Substitutions in an antibody Fv modelled against a bacterial CDGSH-type iron-binding zinc finger protein

Target, a bacterial iron-binding zinc finger CDGSH type domain-containing protein: MTPVVEIKVRDHGPYKVTGPVRLIDAEGNTFDVGDGPIALCRCGWSKTKPFCDRTHREEGFESCERASD

Starting Fv, heavy and light variable domains: VH: QVQLQQSGPRLVRPSQTLSLTCAISGDSITSLFILWSWIRQSPSRGLEWLGRTEYLLQWFNDYAVSVKSRITVNPDTSRNQFTLQLNSVTPEDTALYYCARGDDTDYGVSFAYWGQGTLVTVSS VL: QSALTQPASVSGSPGQSITISCTGTSSDIGRGNYVSWYQQHPDKAPKVLLYDTSKRPSGVSSRFSGSKSGNTASLTISGLQAEDQADYHCSSLARGNQIVFGGGTKLTVL

A model of the two together, with the target as the first chain:
């Protein structure tokens, strides 16, 4: 069984968020994210922030994060 | 099991639009990190990726440079299918057309599921 | 025109090992993009053999292995068998959100 909310840090890519989340902006307003998994920008270059638009691939974003080393 | 079923005409006249449909079962067209693609094959050009659509809370499309001015790939969420429209065809567009499900992995793309193929002839 | 270069044909005898190369550019394999490999028998759709350069999907024989160095990826088939006679294609992501294929390699088993 997966946890209620899972956030996967994809190598060279976005955060993949699975499970029920409420995503809010700095003023407390809620983004409409639907019921399925979402991808949040990690590279900082998305044109649809905070959501991924594949710009990480085009810009060659590099990041391999591991929880324990 | 994921299955892709193609439909559409097999004969198209020059200057007209080639239209094909790919129906998806066993998966949702809104699945994350999936590149719903059209790929064609001919003896002279081999396998050639044409374009894709992808759902990332809105729809994103990318098209091969060689056909970018003539191609549209459209999702249809209500029918769980996607279409290819290739305008202004010539005999050089004669090919075996596949739809394919491309999984975007951490490092690349894997096309593990393909439609049955549709041989489209462009001829007057 | 394919963006990835493969030999047009290779051949081998049963039991031997063969290697098929796939050479790209700084726009695709040379950017660090990983390759996928497809086997295609006559009149059939391609079947994925390897993804992410060297990973085998469930059900693919361990006789198929892959590697990458610089701009070149390689598919190695060990213990060659008659049913390995087929076309083999490589594919990679490329700059501009493109996906490119090699020209294909016809493998003949002698």
């Amino acid at each position: 069984m997966t946890p209620v909310v899972e956030i996967k840090v994809r190598d060279h890519g976005p955060y993949k968020v699975t499970g029920p989340v409420r995503l809010i902006d700095a003023e407390g307003n809620t983004f409409d994210v639907g019921d399925g998994p979402i991808a949040l920008c990690r590279c900082g270059w998305s044109k649809t922030k905070p959501f991924c638009d594949r710009t990480h691939r085009e810009e060659g974003f590099e990041s391999c994060e591991r929880a324990s080393d | 099991q994921v299955q892709l079923q193609q439909s559409g005409p097999r004969l198209v006249r020059p200057s007209q639009t080639l239209s094909l449909t790919c129906a998806i079962s066993g998966d949702s067209i809104t699945s994350l990190f999936i590149l719903w693609s059209w790929i064609r094959q001919s003896p002279s050009r081999g396998l050639e990726w044409l374009g894709r659509t992808e759902y990332l809370l809105q729809w994103f499309n990318d098209y091969a440079v060689s056909v970018k001015s003539r191609i549209t790939v459209n999702p249809d969420t209500s029918r769980n299918q996607f279409t290819l429209q290739l305008n202004s065809v010539t005999p050089e567009d004669t090919a075996l057309y596949y739809c394919a499900r491309g999984d975007d992995t951490d490092y690349g793309v894997s096309f593990a599921y393909w439609g049955q193929g549709t041989l489209v002839t462009v001829s007057s | 025109q394919s963006a990835l270069t493969q030999p047009a044909s290779v051949s081998g005898s049963p039991g031997q090992s063969i290697t098929i190369s796939c050479t790209g550019t700084s726009s695709d394999i040379g950017r660090g993009n990983y390759v996928s490999w497809y086997q295609q028998h006559p009149d059939k759709a391609p079947k994925v053999l390897l993804y992410d350069t060297s990973k085998r999907p469930s059900g693919v024989s361990s006789r198929f292995s892959g590697s990458k160095s610089g701009n070149t990826a390689s598919l190695t088939i060990s213990g060659l068998q008659a049913e390995d006679q087929a076309d083999y294609h490589c594919s990679s992501l490329a700059r501009g959100n493109q996906i490119v294929f090699g020209g294909g390699t016809k493998l003949t088993v002698l």

The site combined a charged surface, formed by target Arg10, Asp11, Asp53, Arg54, Arg57 and Glu58, with a largely nonpolar patch that included Pro14, Val33, Pro37, Ile38, Ala39 and Phe51. In the starting model, CDR-H1 and CDR-H2 covered the nonpolar patch and extended to target Arg54, while CDR-H3 and the light chain met the charged surface. Residues were numbered sequentially along each chain, not by an antibody scheme. All structures and binding outcomes were predictions, with no experimental measurement behind them. Each round placed one substitution in the best design so far, termed the template.

Round 1. The heavy D106R substitution greatly reduced predicted affinity for the target. In the template, Asp106 of CDR-H3 formed a salt bridge with target Arg10 and lay against the similarly charged target Asp11. The variant could not be placed reliably on the target. Exchanging attraction to Arg10 for repulsion presumably cost more than a positive charge near Asp11 could repay.

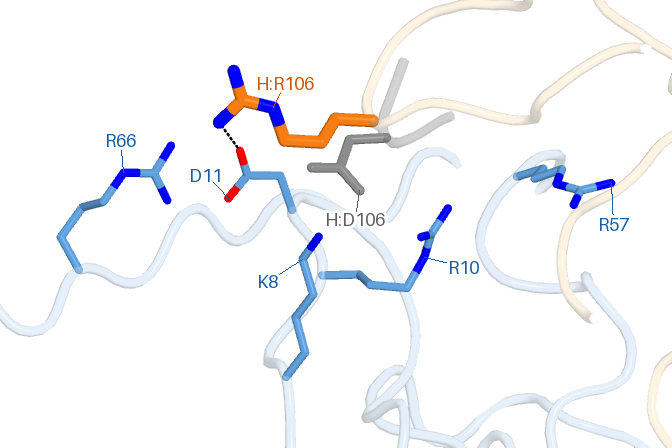
Heavy D106R is shown with the old side chain in gray, the new one in orange, and target residues including Arg10, Asp11 and Arg57 in blue. Throughout, dashed lines are the polar contacts of just the one model drawn; some don't hold up in repeat predictions, and the text doesn't count them.

Round 2. Heavy Y107E, when placed in the template, was predicted to be unfavorable to binding. Tyr107 of CDR-H3 had rested against target Asp11 and hydrogen-bonded to it, whereas the variant gave no dependable binding geometry. Glutamate lacked both the ring and the hydroxyl donor, and its carboxylate was probably repelled by Asp11.

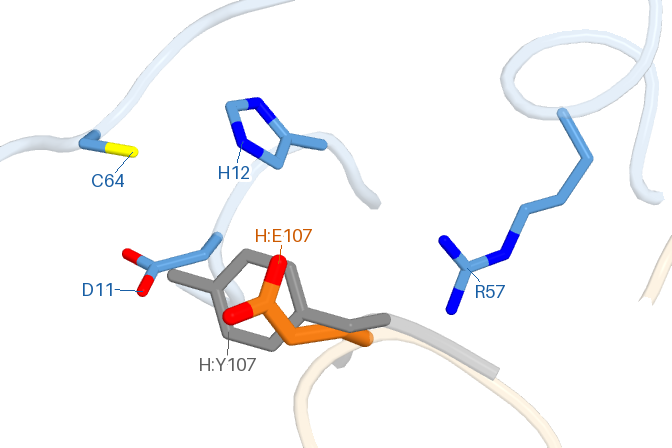
Heavy Y107E is overlaid on the template pose beside target Asp11, His12 and Arg57.

Round 3. Heavy L57Y shifted modelled binding to the target unfavorably. Leu57 of CDR-H2 had occupied a hydrophobic cluster made of target Val33, Ile38 and Phe51. The orientation of the variant was uncertain, so no new contacts could be assigned, but the long, rigid phenol side chain may have fitted this space poorly.

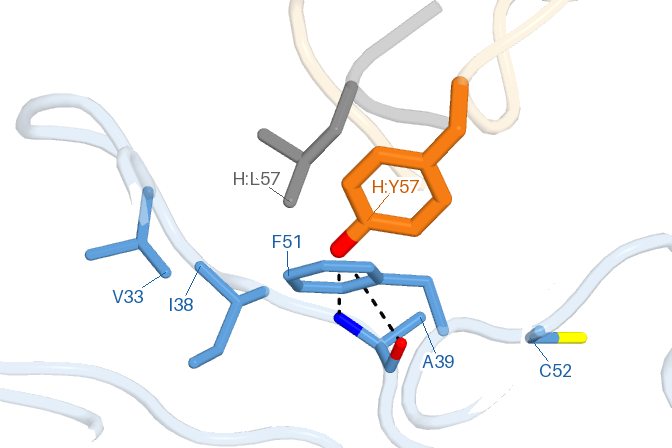
Heavy L57Y is shown among target Val33, Ile38, Ala39 and Phe51.

Round 4. All told, the heavy F33E variant was expected to bind the target far more weakly. Phe33 of CDR-H1 had nestled among target Arg10, Pro14, Lys16 and Ala39, and no trustworthy complex emerged without it. Although two of these neighbors were basic, an acid did not replace the ring. This suggested that their aliphatic stems, together with the proline and alanine, served mainly as a packing surface.

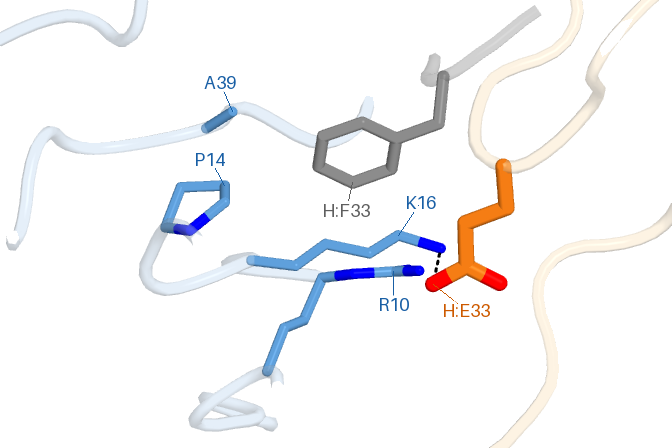
Heavy F33E is shown with target Arg10, Pro14, Lys16 and Ala39.

Round 5. Heavy L35D amounted to a predicted impairment of binding. Leu35 of CDR-H1 had packed against target Arg54, whereas aspartate only grazed that residue and formed no salt bridge. Heavy Arg52 and Leu56 gained packing with Arg54, but this did not compensate. The short acid apparently surrendered nonpolar contact without reaching a position where its charge was useful.

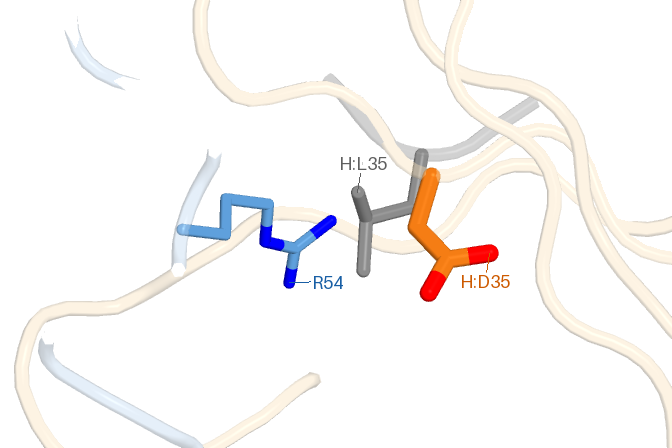
Heavy L35D is shown next to target Arg54.

Round 6. For the heavy F33Q variant, computed affinity fell steeply relative to the template. The packing of the ring against target Arg10, Pro14, Lys16 and Ala39 gave way to a poorly defined complex. Because neutral glutamine also fared badly, loss of the phenyl ring was a likelier explanation for round 4 than the added negative charge.

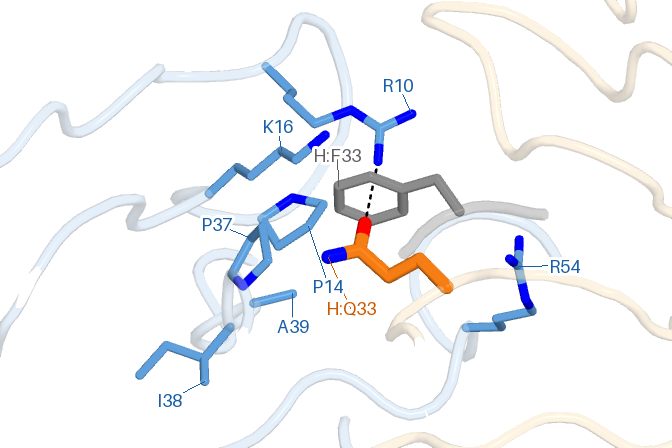
Heavy F33Q is shown with nearby target residues including Arg10, Pro14, Lys16 and Ala39.

Round 7. The heavy E54Y substitution enhanced predicted affinity for the target. Glu54 of CDR-H2 had both packed against target Arg54 and formed a salt bridge with it. Tyrosine gave up the bridge but kept the packing, and heavy Leu56 came into contact with the same arginine. An aromatic face can suit a guanidinium group and is cheaper to desolvate than a carboxylate, which may have outweighed the lost ion pair. E54Y was carried forward in the template.

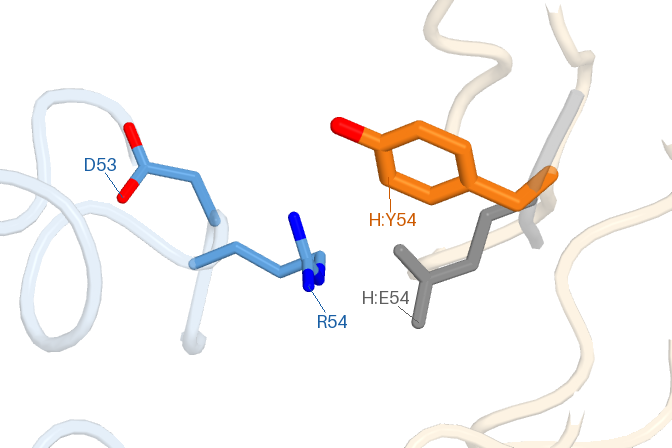
Heavy E54Y is shown beside target Asp53 and Arg54.

Round 8. Heavy F33R, when placed in the new template, was computed to be highly unfavorable to binding. The variant had no well-determined position on the target. Arginine would have brought a flexible cation into the space that phenylalanine filled between target Arg10 and Lys16, plausibly adding repulsion to the loss of ring packing.

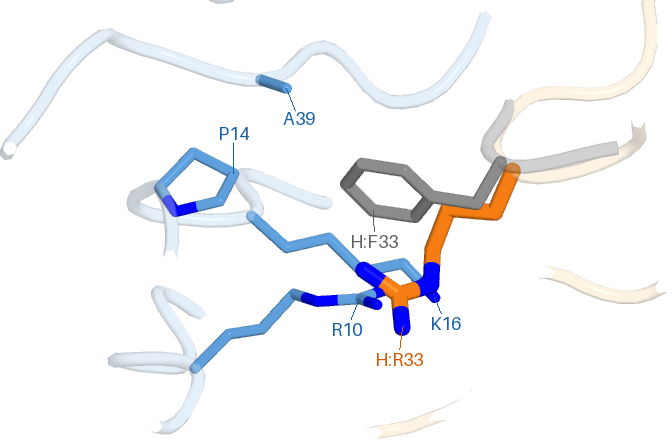
Heavy F33R is overlaid on the template pose with target Arg10, Pro14, Lys16 and Ala39.

Round 9. Heavy L57F produced a large unfavorable shift in predicted binding. Phenylalanine touched target Val33, Ile38 and Phe51, just as leucine had. Elsewhere, heavy Leu32 gained contact with target Ala39, and heavy Asp106 lost its packing against target Asp11. These modest changes did not explain so large a decline, although the result with tyrosine also hinted that a six-membered ring was poorly accommodated here.

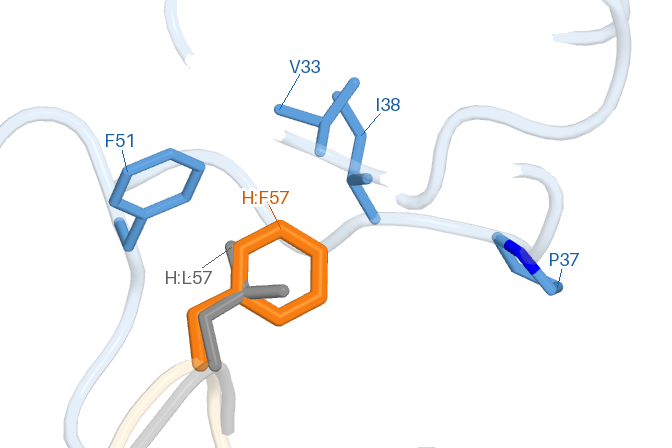
Heavy L57F is shown among target Val33, Pro37, Ile38 and Phe51.

Round 10. Overall, the heavy T105V variant was predicted to bind the target more weakly. Thr105 of CDR-H3 had made backbone hydrogen bonds to target Arg10 and Arg57, and valine retained only the latter. The adjacent heavy Asp106 also lost its salt bridge to target Arg10 and its packing against Asp11. Replacing a hydroxyl with a methyl group may thus have altered how the loop sat, despite the similar shapes of the side chains.

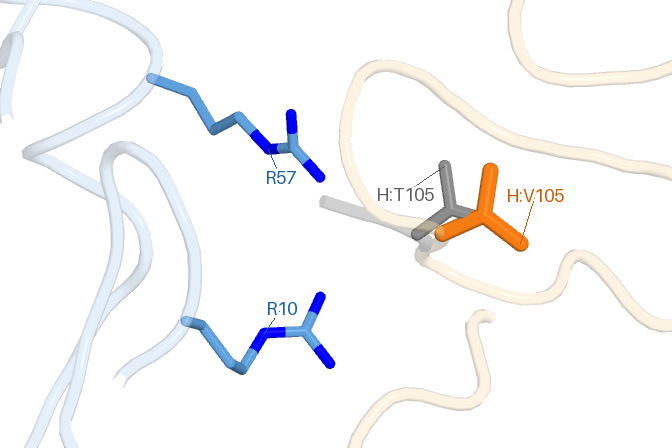
Heavy T105V is shown with target Arg10 and Arg57.

Round 11. Light L93E represented a predicted improvement in binding. Leu93 of CDR-L3 had leaned on target Arg57, whereas glutamate formed a salt bridge with target Arg54, which also gained a hydrogen bond with light Asn97. Packing was lost between heavy Leu56 and target Arg54 and between light Asn97 and target Glu58, as was a backbone hydrogen bond from heavy Asp106 to target Arg57. The new polar contacts in this basic region appeared to outweigh those losses. L93E joined heavy E54Y in the template.

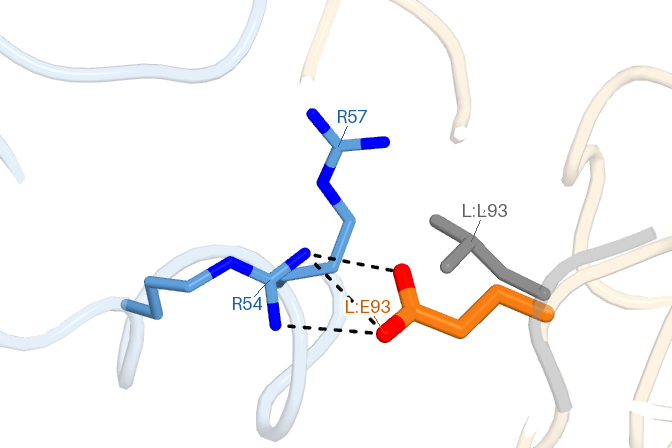
Light L93E is shown with target Arg54 and Arg57.

Round 12. For the light N97Y variant, modelled affinity stayed about level with that of the template. Asn97 of CDR-L3 had hydrogen-bonded to target Arg54, while tyrosine instead lay against target Glu58 and made a backbone hydrogen bond to it. The two arrangements seemed to be of similar value, and the template kept asparagine.

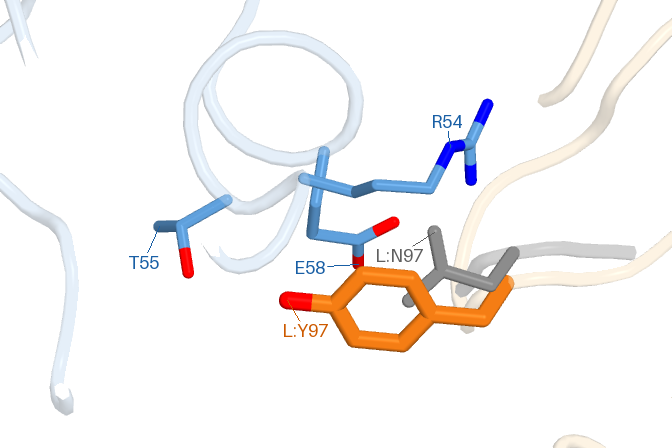
Light N97Y is shown beside target Arg54, Thr55 and Glu58.

Round 13. The heavy F33Q substitution, now made alongside heavy Tyr54 and light Glu93, again sharply reduced predicted affinity. Phe33 had retained its contacts with target Arg10, Pro14, Lys16 and Ala39, and glutamine once more left the binding mode unresolved. The changes around target Arg54 evidently could not make up for the missing ring.

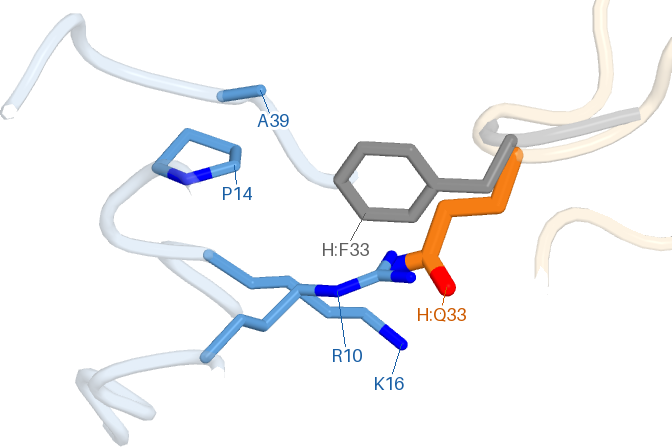
Heavy F33Q is overlaid on the template pose near target Arg10, Pro14, Lys16 and Ala39.

Round 14. Light E93Y, when placed in the template, was strongly unfavorable to modelled binding. The salt bridge to target Arg54 was replaced by packing against target Arg57, much as with the original leucine. Light Asn97 lost its hydrogen bond to Arg54, and light Arg31 lost its bond to the backbone of Arg57, although heavy Leu56 regained contact with Arg54. Together with round 11, this implied that negative charge mattered more here than contact area.

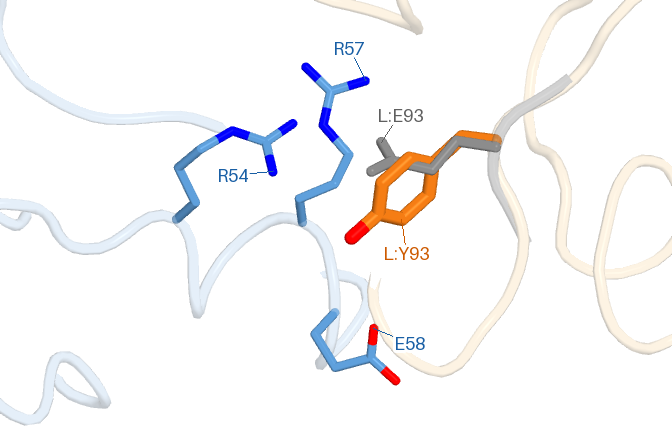
Light E93Y is shown with target Arg54, Arg57 and Glu58.

Round 15. Heavy D104R shifted predicted binding far in the unfavorable direction. Asp104 of CDR-H3 had formed salt bridges with target Arg54 and Arg57 and a backbone hydrogen bond to target Arg10. No credible arrangement was obtained for the variant, most likely because the charge reversal removed the bridges and put a cation among the target's arginines.

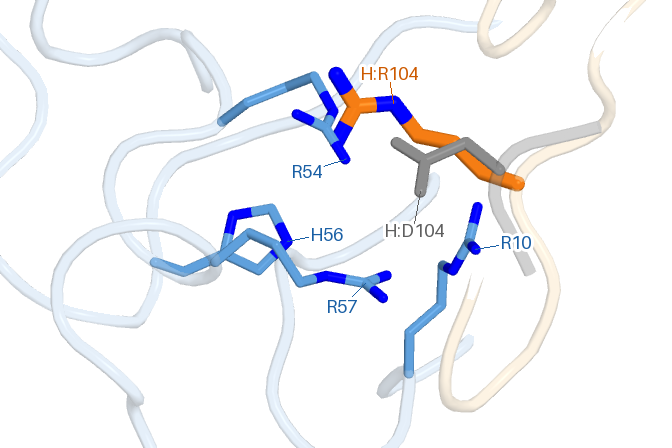
Heavy D104R is overlaid on the template pose with target Arg10, Arg54, His56 and Arg57.

Round 16. All told, the heavy F33H variant was computed to bind the target much more weakly. Its placement was too uncertain to show whether any packing against target Arg10, Pro14, Lys16 and Ala39 survived. Aromaticity alone therefore seemed insufficient. Like the other replacements at this position, histidine was more polar than phenylalanine and offered less hydrophobic surface.

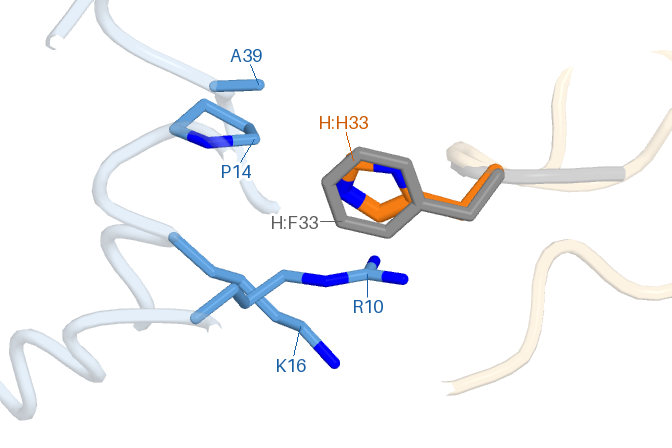
Heavy F33H is overlaid on the template pose beside target Arg10, Pro14, Lys16 and Ala39.

Round 17. Heavy L57H brought a predicted improvement in binding. Histidine kept leucine's contacts with target Ile38 and Phe51, gave up Val33, and added a hydrogen bond to the backbone of target Ala39. Heavy Leu56 gained packing against target Cys52 and Arg54, as did heavy Asp106 against target Gly13. In exchange, heavy Leu32 left target Lys16, heavy Asp104 lost its salt bridge to target Arg57, and heavy Thr105 lost its backbone hydrogen bond to target Arg10. The compact imidazole may have fitted better than phenylalanine or tyrosine while supplying a polar bond unavailable to leucine. L57H was retained.

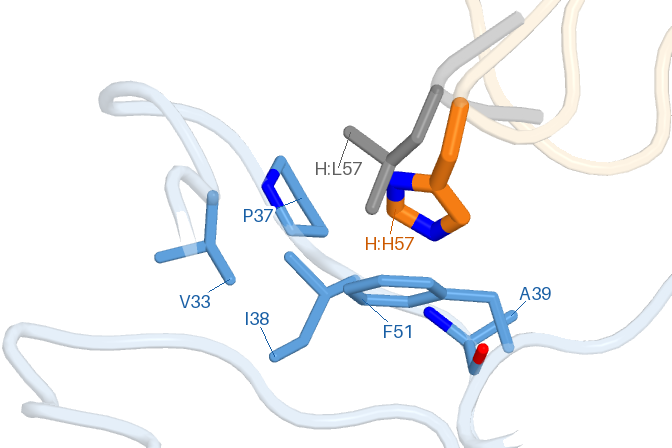
Heavy L57H is shown among target Val33, Ile38, Ala39 and Phe51.

The best design overall combined heavy E54Y, heavy L57H and light L93E. It was predicted to bind far better than the starting Fv, and its interface was modelled with confidence.

Final Fv: VH: QVQLQQSGPRLVRPSQTLSLTCAISGDSITSLFILWSWIRQSPSRGLEWLGRTYYLHQWFNDYAVSVKSRITVNPDTSRNQFTLQLNSVTPEDTALYYCARGDDTDYGVSFAYWGQGTLVTVSS VL: QSALTQPASVSGSPGQSITISCTGTSSDIGRGNYVSWYQQHPDKAPKVLLYDTSKRPSGVSSRFSGSKSGNTASLTISGLQAEDQADYHCSSEARGNQIVFGGGTKLTVL

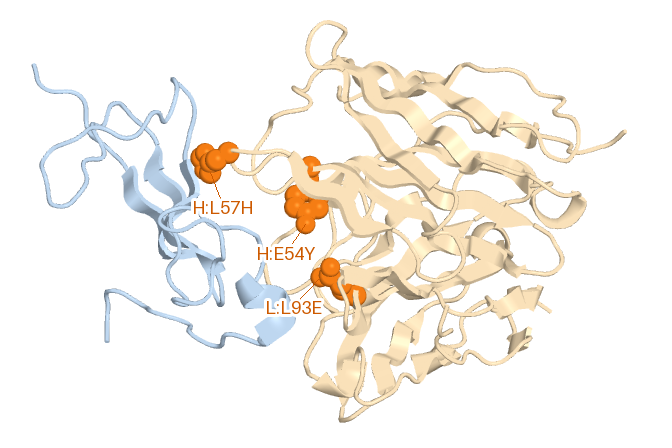
The whole final complex is shown with the target in pale blue, the Fv in pale orange, and the side chains that differ from the start as orange spheres.

On the nonpolar patch, the predictions favored a hydrophobic phenyl ring at heavy position 33, set among target Arg10, Pro14, Lys16 and Ala39. At heavy position 57 they favored histidine, which could both pack against target Ile38 and Phe51 and hydrogen-bond to the nearby backbone. Target Arg54 was best served by a mixed environment, with packing from heavy Leu35, Tyr54 and Leu56 and negative charge from heavy Asp104 and light Glu93, the last of which also paired with target Arg57 in the final model. In CDR-H3, the preferred residues were threonine at 105, an acid at 106 facing target Arg10, and tyrosine at 107 bonding to target Asp11. Light position 97 accepted either asparagine or tyrosine.

The predictions argued against polar or charged residues at heavy 33, six-membered rings at heavy 57, arginine at heavy 104 or 106, valine at heavy 105, an acid at heavy 107, and loss of the acid at light 93. Nearness to a basic target residue was not sufficient reason for a carboxylate, since heavy positions 33, 35 and 54 all fared better with a side chain suited to packing.